# Nanobody variants against a Moraxella AlpA family protein

The target was an AlpA family phage regulatory protein from Moraxella, and the binder was a 123-residue nanobody (VHH).

Target sequence: MTQDKPTTLPKDGMSRISQILPFLPIGKSTVWAWVKDGKFPAPIKLSPTVTVWRNSDIHDWLNAYGVQ

Starting nanobody: EVQLVESGGGLVQPGGSLRLSCAASGFTFSNYAMSWVRQAPGKGLEWVAVILAPGGLTDYVDSVKGRFTISRDNAKKSLYLQMNSLRAEDTAVYYCARVVRGPDGYGVSSGVRGQGTLVTVSS

Modelled complex:
Amino acid sequence: MTQDKPTTLPKDGMSRISQILPFLPIGKSTVWAWVKDGKFPAPIKLSPTVTVWRNSDIHDWLNAYGVQ
Amino acid sequence: EVQLVESGGGLVQPGGSLRLSCAASGFTFSNYAMSWVRQAPGKGLEWVAVILAPGGLTDYVDSVKGRFTISRDNAKKSLYLQMNSLRAEDTAVYYCARVVRGPDGYGVSSGVRGQGTLVTVSS
């Protein structure tokens, strides 16, 4: 009776690194390296301790690089 | 019908090299990010490497960085894994997989994958 439905990243709003990582084909250290190199969407710093991404930027990135 | 067929596995001594191949058919290969995953005896699937579409961007699990190289040839609809400096811990069935969205990411549990090719690293 168990449903094995994948959870999707919301299309709207913002998410922290821990919320986006399960949906990415790359590891955490690669995310930060690619932000630095311009190969991954730049995050938004809401405060010195809170860094988020727009969910739409993540979805656009996934589409651009063939992650269905 | 989507098909992925792995080849190139075999028995090799520690420190040796192998090159795995994956022949793809039934989809537009160049539009899909692709991955290699492996399953060691008695263990679950482990993501090994990813290459994004159409190519050029790659990532690896830490244990294989510097030793393994993922590559693709979109004209030949083929995915490759060059494995150097092999260790006993690399012994596994290696699967080629399409990367799909989901909580598992990387194509580890819910992506289309082939039958696998066995790599045995034995001293």

The site included the target's largely nonpolar P22–G27 stretch, the nearby T30, W34 and K39, and a helix bearing H59 through Y65 that led into the G66–Q68 tail. Numbering is sequential along each chain and follows no antibody scheme. All structures here, and all gains, losses and ties, were computed rather than measured. Each design was compared with the best one so far, called the parent sequence, and all substitutions were in the nanobody.

## 1. P54→K

P54 in CDR2 had no steady contact with the target. With lysine there, computed binding was essentially unchanged, and the parent sequence was kept. K54 lay against target A64 and Y65, but this added contact brought no evident benefit.

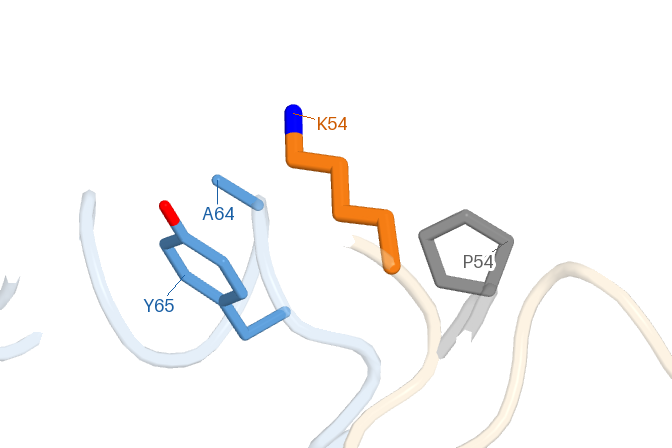
P54→K beside target A64 and Y65, with the old side chain in gray, the new one in orange and target residues in blue. Only one of the repeated predictions is pictured each time, with dashes for its possible hydrogen bonds; some don't hold up in repeat predictions, and the text doesn't count them.

## 2. N31→K

N31 in CDR1 only grazed target G66 and Q68. The design scored level with the parent sequence and was not adopted. Lysine made the same marginal contacts, consistent with a tolerant position at the rim of the interface.

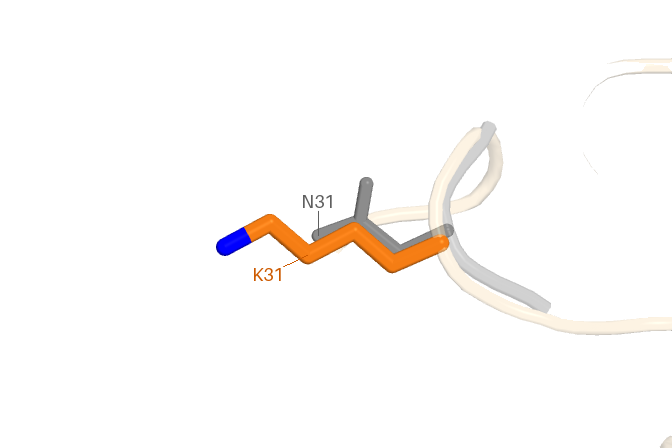
N31→K, with no target residue close enough to be drawn.

## 3. P54→K, G55→D, V100→S, V108→I

Of these CDR2 and CDR3 residues, only V100 reached the target, brushing V67 and Q68. The combination was predicted to improve binding and became the parent sequence.

K54 again met target A64 and Y65, while D55 both rested against Y65 and hydrogen-bonded to it. S100 remained peripheral, and I108 had no steady contact. Since P54→K alone had been neutral, the D55 interaction was a plausible source of the gain, though it was not tested separately.

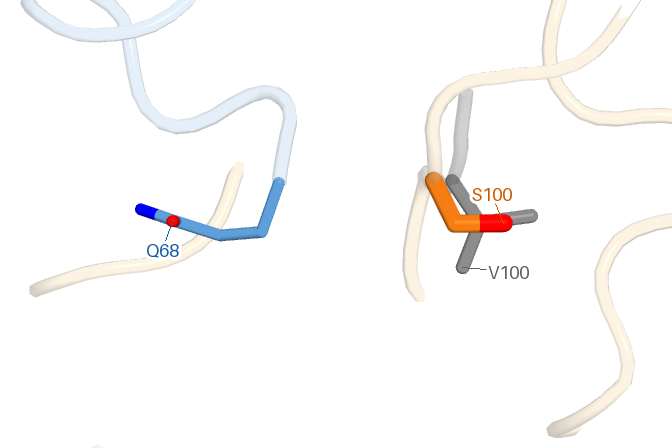
V100→S beside target Q68.

## 4. Y32→F, V99→Y

Y32 in CDR1 rested on target Q68, and V99 in CDR3 on target V67. Computed binding went down, and both substitutions were dropped.

F32 kept its contact. Y99 retained target V67, reached P25 and hydrogen-bonded to the L24 backbone, and nanobody R101 gained a backbone bond with target Q68. These added contacts did not explain the decline.

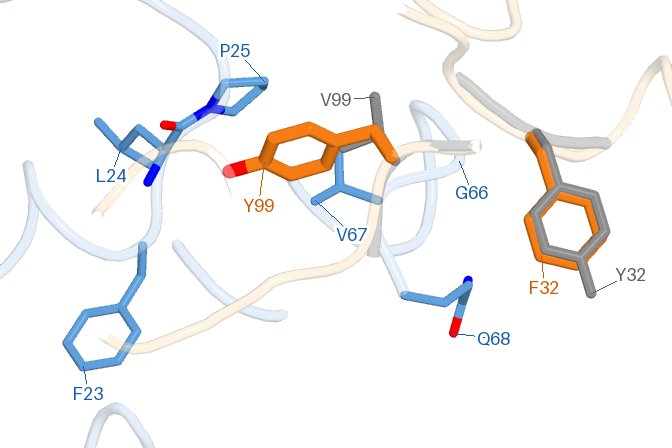
V99→Y and Y32→F with target F23–P25 and G66–Q68.

## 5. V50→I

V50 in CDR2 sat against target P25. Isoleucine was disfavored by the calculation. It still touched P25, while nanobody P103 lost a contact with target T7. The space beside the proline ring may have been too tight for an extra carbon, although the contacts did not establish this.

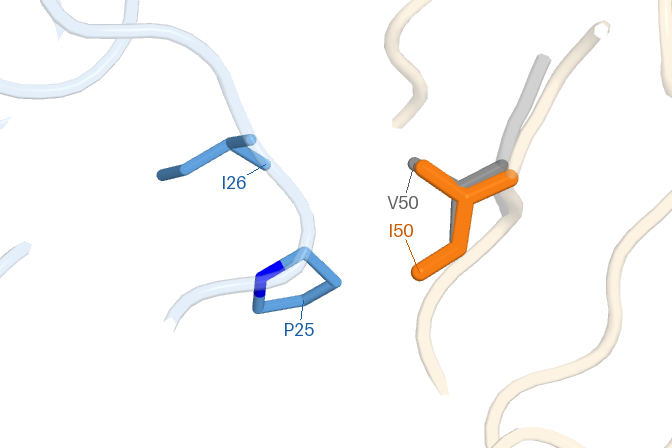
V50→I beside target P25 and I26.

## 6. L52→Y

L52 in CDR2 nestled among the target's aromatic W34, W61 and Y65. The tyrosine design scored far below the parent sequence.

Y52 kept those neighbors and also reached target P25 and V67, while nanobody P103 again lost target T7. Leucine probably already fitted this hydrophobic cluster, where a larger, rigid ring with a polar hydroxyl could cause crowding.

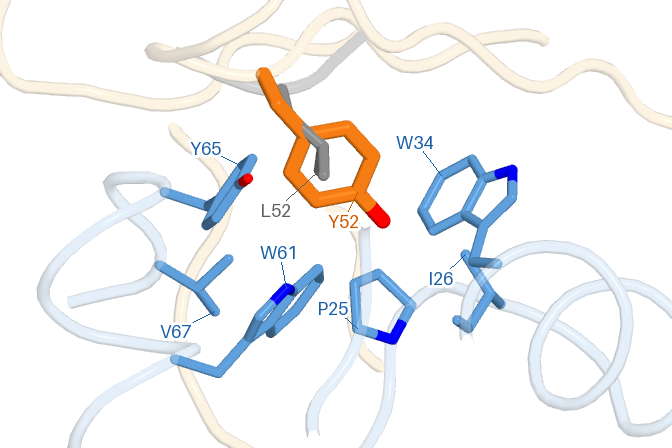
L52→Y among target P25, I26, W34, W61, Y65 and V67.

## 7. K54→L, R101→Y, D104→G, Y106→L

K54 touched target A64 and Y65. In CDR3, R101 hydrogen-bonded to target H59, N63 and the V67 backbone, and lay along L62, V67 and Q68. D104 grazed target P22, and Y106 covered target P25 and I26, bonding to the latter's backbone. Together, the substitutions were predicted to impair binding severely.

Y101 found target T8, F23 and the L9 backbone but made none of arginine's hydrogen bonds. L54 kept only target Y65, L106 kept only target P25, and G104 stayed marginal. Nanobody D59 and P103 also lost packing. The missing polar interactions probably contributed, but no single substitution could be blamed.

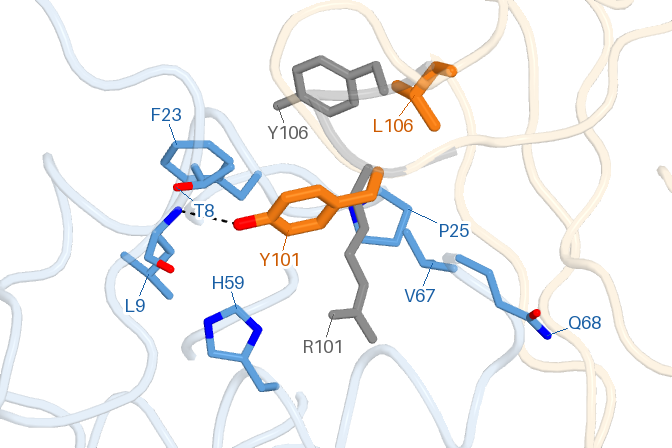
R101→Y and Y106→L with target T8, L9, F23, P25, H59, V67 and Q68.

## 8. N31→K, S100→Y

Both residues skimmed the target's tail, N31 at G66 and Q68, and S100 at V67 and Q68. Computed binding went up, and this design became the parent sequence.

K31 remained marginal, whereas Y100 settled against target Q68. Its nanobody neighbors V99 and R101 gained hydrogen bonds to the Q68 backbone. Because N31→K had been neutral in an earlier background, the likelier explanation was that tyrosine helped align the tail with CDR3.

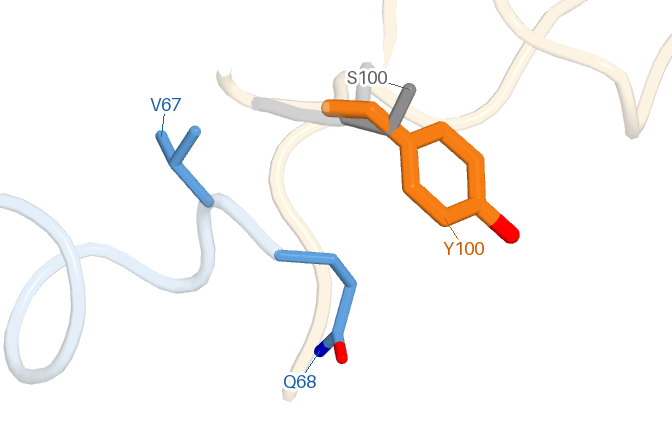
S100→Y beside target V67 and Q68.

## 9. K54→P, R101→G

K54 lay against target A64 and Y65, while R101 bridged target H59, L62 and N63 and the tail backbone. The calculation strongly disfavored this pair.

G101 retained only the backbone-to-backbone bond with target Q68, and P54 scarcely reached target A64. Nanobody D55 and V99 lost their hydrogen bonds, although L52 gained contact with target P25. Proline and lysine had been interchangeable in design 1, so removal of the arginine side chain was the more probable cause.

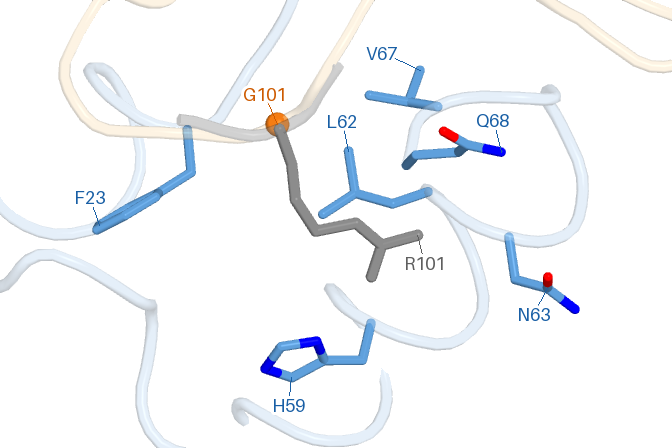
R101→G with target F23, H59, L62, N63, V67 and Q68.

## 10. R101→F

R101, with its hydrogen bonds to the target's helix and tail, was here replaced on its own. The design scored below the parent sequence.

The pose shifted, leaving F101 in only faint contact with target F23 and Q68. Nanobody V99 lost its hold on the tail and P103 left target T7, while Y106 picked up target F23. Phenylalanine has no side-chain hydrogen-bond donors, which suggested that bulk could not replace arginine's polar reach.

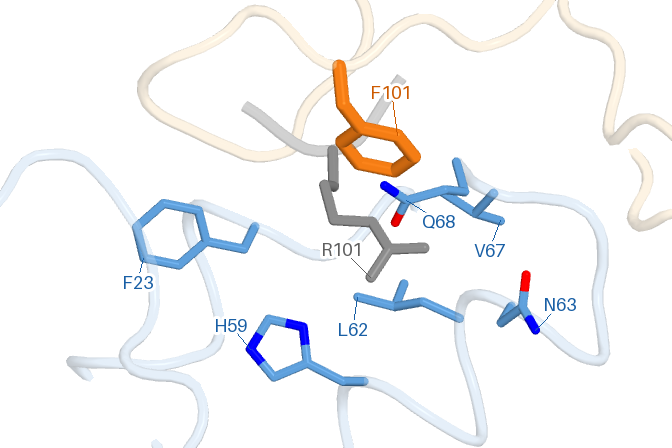
R101→F with target F23, H59, L62, N63, V67 and Q68.

## 11. Y32→T, L52→D, L57→G, Y106→R

Y32 touched target Q68, L52 occupied the aromatic cluster, L57 met target W34, K39 and Y65, and Y106 ran along target L24–G27. Computed binding went down sharply.

No reliable pose emerged, so new contacts could not be assigned. Placing a charge among the aromatic rings while removing the adjacent leucine side chain could have disrupted the hydrophobic center, but the other substitutions may also have mattered.

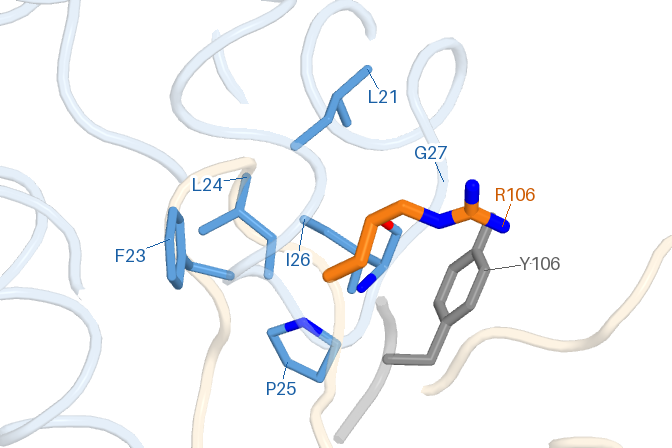
Y106→R, laid onto the earlier design's pose, with target L21 and F23–G27.

## 12. S110→Y

S110 in CDR3 made no persistent contact with the target. The tyrosine design scored above the parent sequence and replaced it.

Y110 had no steady contact either. However, nanobody I108 now lay against target F23 and L24 and formed a backbone bond with P22. Elsewhere, K54 lost target A64, and V99 and Y100 loosened their hold on target Q68. The benefit therefore appeared indirect, perhaps arising from a CDR3 shape that brought I108 onto the nonpolar stretch.

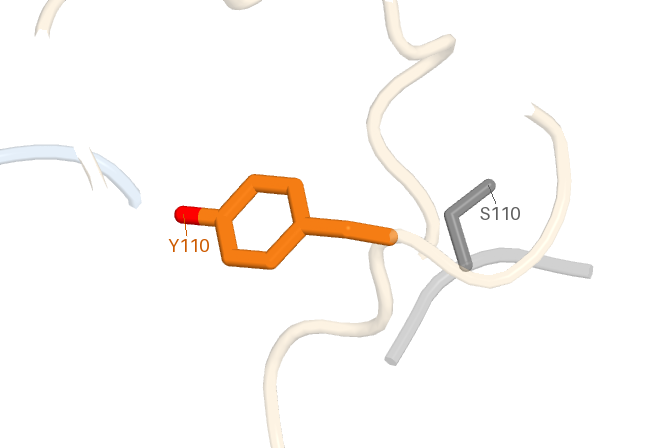
S110→Y, with no target residue near enough to be shown.

## 13. V99→Y, I108→V

V99 touched target V67, while I108 covered target F23–P25 and bonded to the P22 backbone. The pair was predicted to impair binding greatly.

Y99 made the same contacts as in design 4, but V108 had no steady ones. Nanobody R101 lost its bond to target N63, and L52 gained target P25. Disengagement at position 108 may have compounded a poor fit of tyrosine at 99, although the effects were not separated.

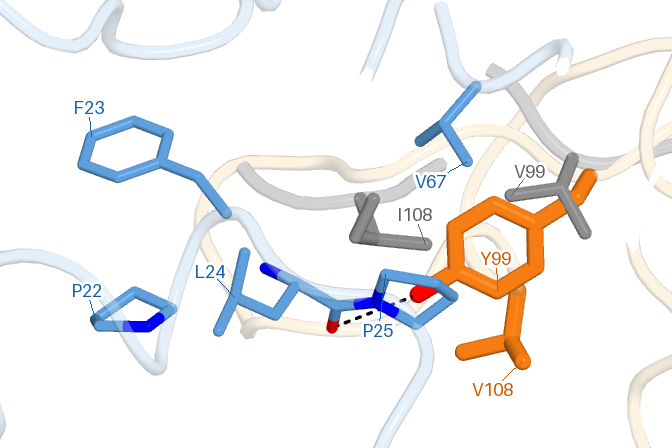
V99→Y and I108→V with target P22–P25 and V67.

## 14. A33→I, A53→S, Y100→N, G107→M

A33 in CDR1 and A53 in CDR2 formed backbone bonds with target G66 and Y65, respectively. Y100 lightly touched target V67 and Q68, as G107 did target P22 and F23. The design scored far below the parent sequence.

The complex could not be modelled with confidence. Backbone pairing requires close approach, so enlarging the alanines may have obstructed it, but this remained conjecture.

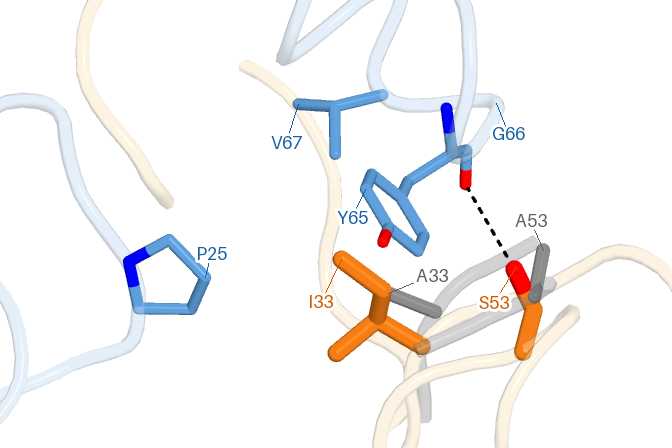
A33→I and A53→S with target P25 and Y65–V67.

## 15. D59→Y, R101→T

D59 in CDR2 sat against target I26 and T30, hydrogen-bonding to T30 and the G27 backbone. R101 still linked target H59 and N63 with the tail. This design was heavily disfavored by the calculation.

Its placement on the target was too uncertain to interpret. A likely problem was the simultaneous removal of polar anchors from separate parts of the site.

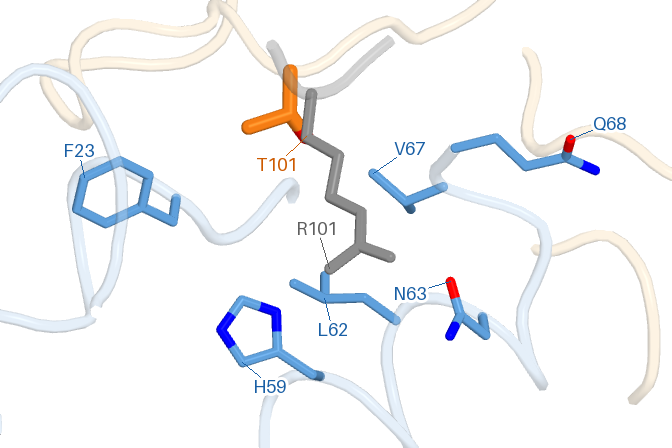
R101→T, laid onto the earlier design's pose, with target F23, H59, L62, N63, V67 and Q68.

## 16. V50→M, A53→I, Y100→S, P103→Y

V50 contacted target P25, and A53 paired with the backbone of target Y65. Y100 brushed the tail, and P103 in CDR3 brushed target T7. Computed binding went down.

M50 and S100 kept similar contacts, I53 kept its backbone bond and added packing against target Y65 and G66, and Y103 had no steady partner. Nanobody I108 lost its bond to target P22. That loss or crowding in CDR2 could have accounted for the result.

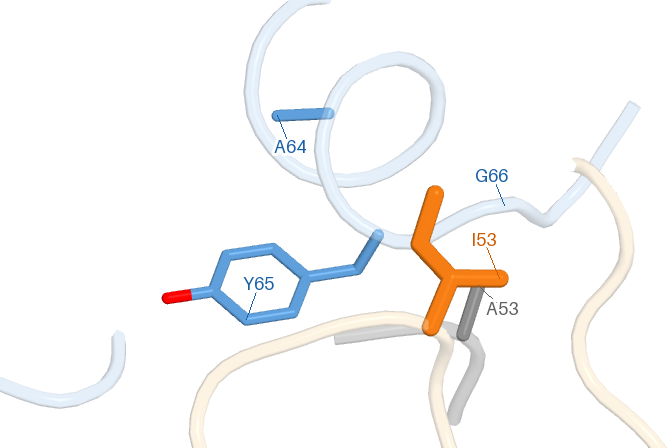
A53→I beside target A64, Y65 and G66.

## 17. A53→Y, P103→H

A53 held its backbone bond to target Y65, and P103 only just reached target T7. The substitutions were predicted to impair binding severely, and the parent sequence was retained.

Y53 preserved the bond and spread over target A64–G66, while H103 made no steady contact. The contacts offered no clear explanation. Every design that enlarged A53 had scored lower, hinting at limited room, but each also carried other substitutions.

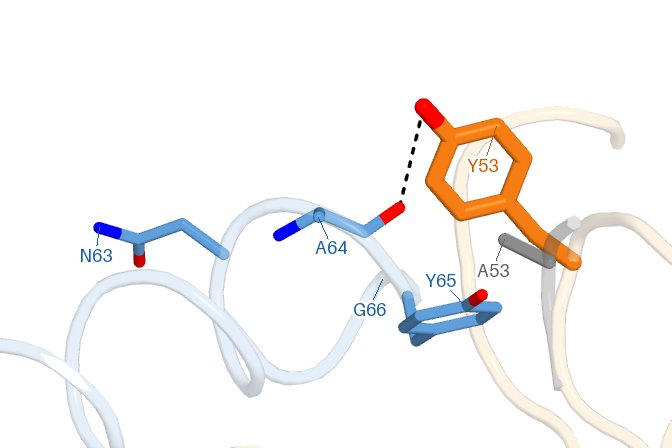
A53→Y beside target N63, A64, Y65 and G66.

## The best design

Design 12 ranked highest and scored far above the starting nanobody, with a confidently predicted interface. It carried N31→K, P54→K, G55→D, V100→Y, V108→I and S110→Y.

Final sequence: EVQLVESGGGLVQPGGSLRLSCAASGFTFSKYAMSWVRQAPGKGLEWVAVILAKDGLTDYVDSVKGRFTISRDNAKKSLYLQMNSLRAEDTAVYYCARVYRGPDGYGISYGVRGQGTLVTVSS

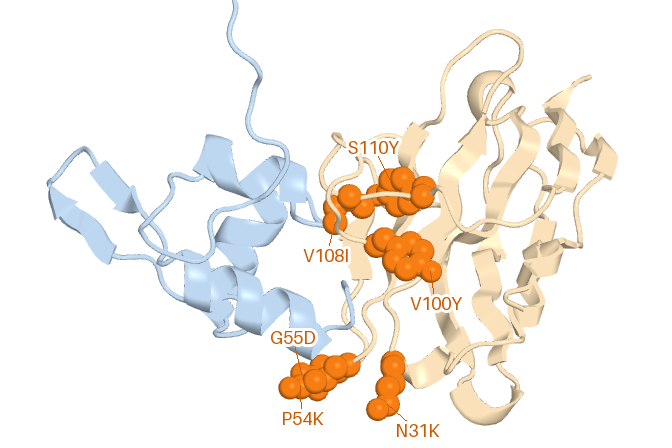
The whole final complex, with the target in pale blue, the nanobody in pale orange and side chains that differ from the start as orange spheres.

## What the predictions favored

The predictions favored aliphatic side chains on the target's nonpolar surfaces. Nanobody L52 and L57 served the aromatic region around target W34 and Y65, V50 met target P25, V99 met target V67, and I108 covered target F23–P25.

Hydrogen bonds surrounded this packing. Arginine at nanobody position 101 had the best support, reaching target H59, N63 and the tail. Aspartates at 55 and 59 bonded to target Y65 and to G27 and T30, respectively, and alanines at 33 and 53 paired with the target backbone, though these positions were varied only in combinations. Tyrosine was favored at 110, apparently through loop shape, and probably at 100.

The calculations argued against replacing R101 and against the larger isoleucine at 50 or tyrosine at 52. Less directly, they also argued against tyrosine at 99, enlarging the alanines, shortening I108 or putting a charge into the aromatic cluster. On this target, bulkier residues often added contacts in designs whose predicted binding fell.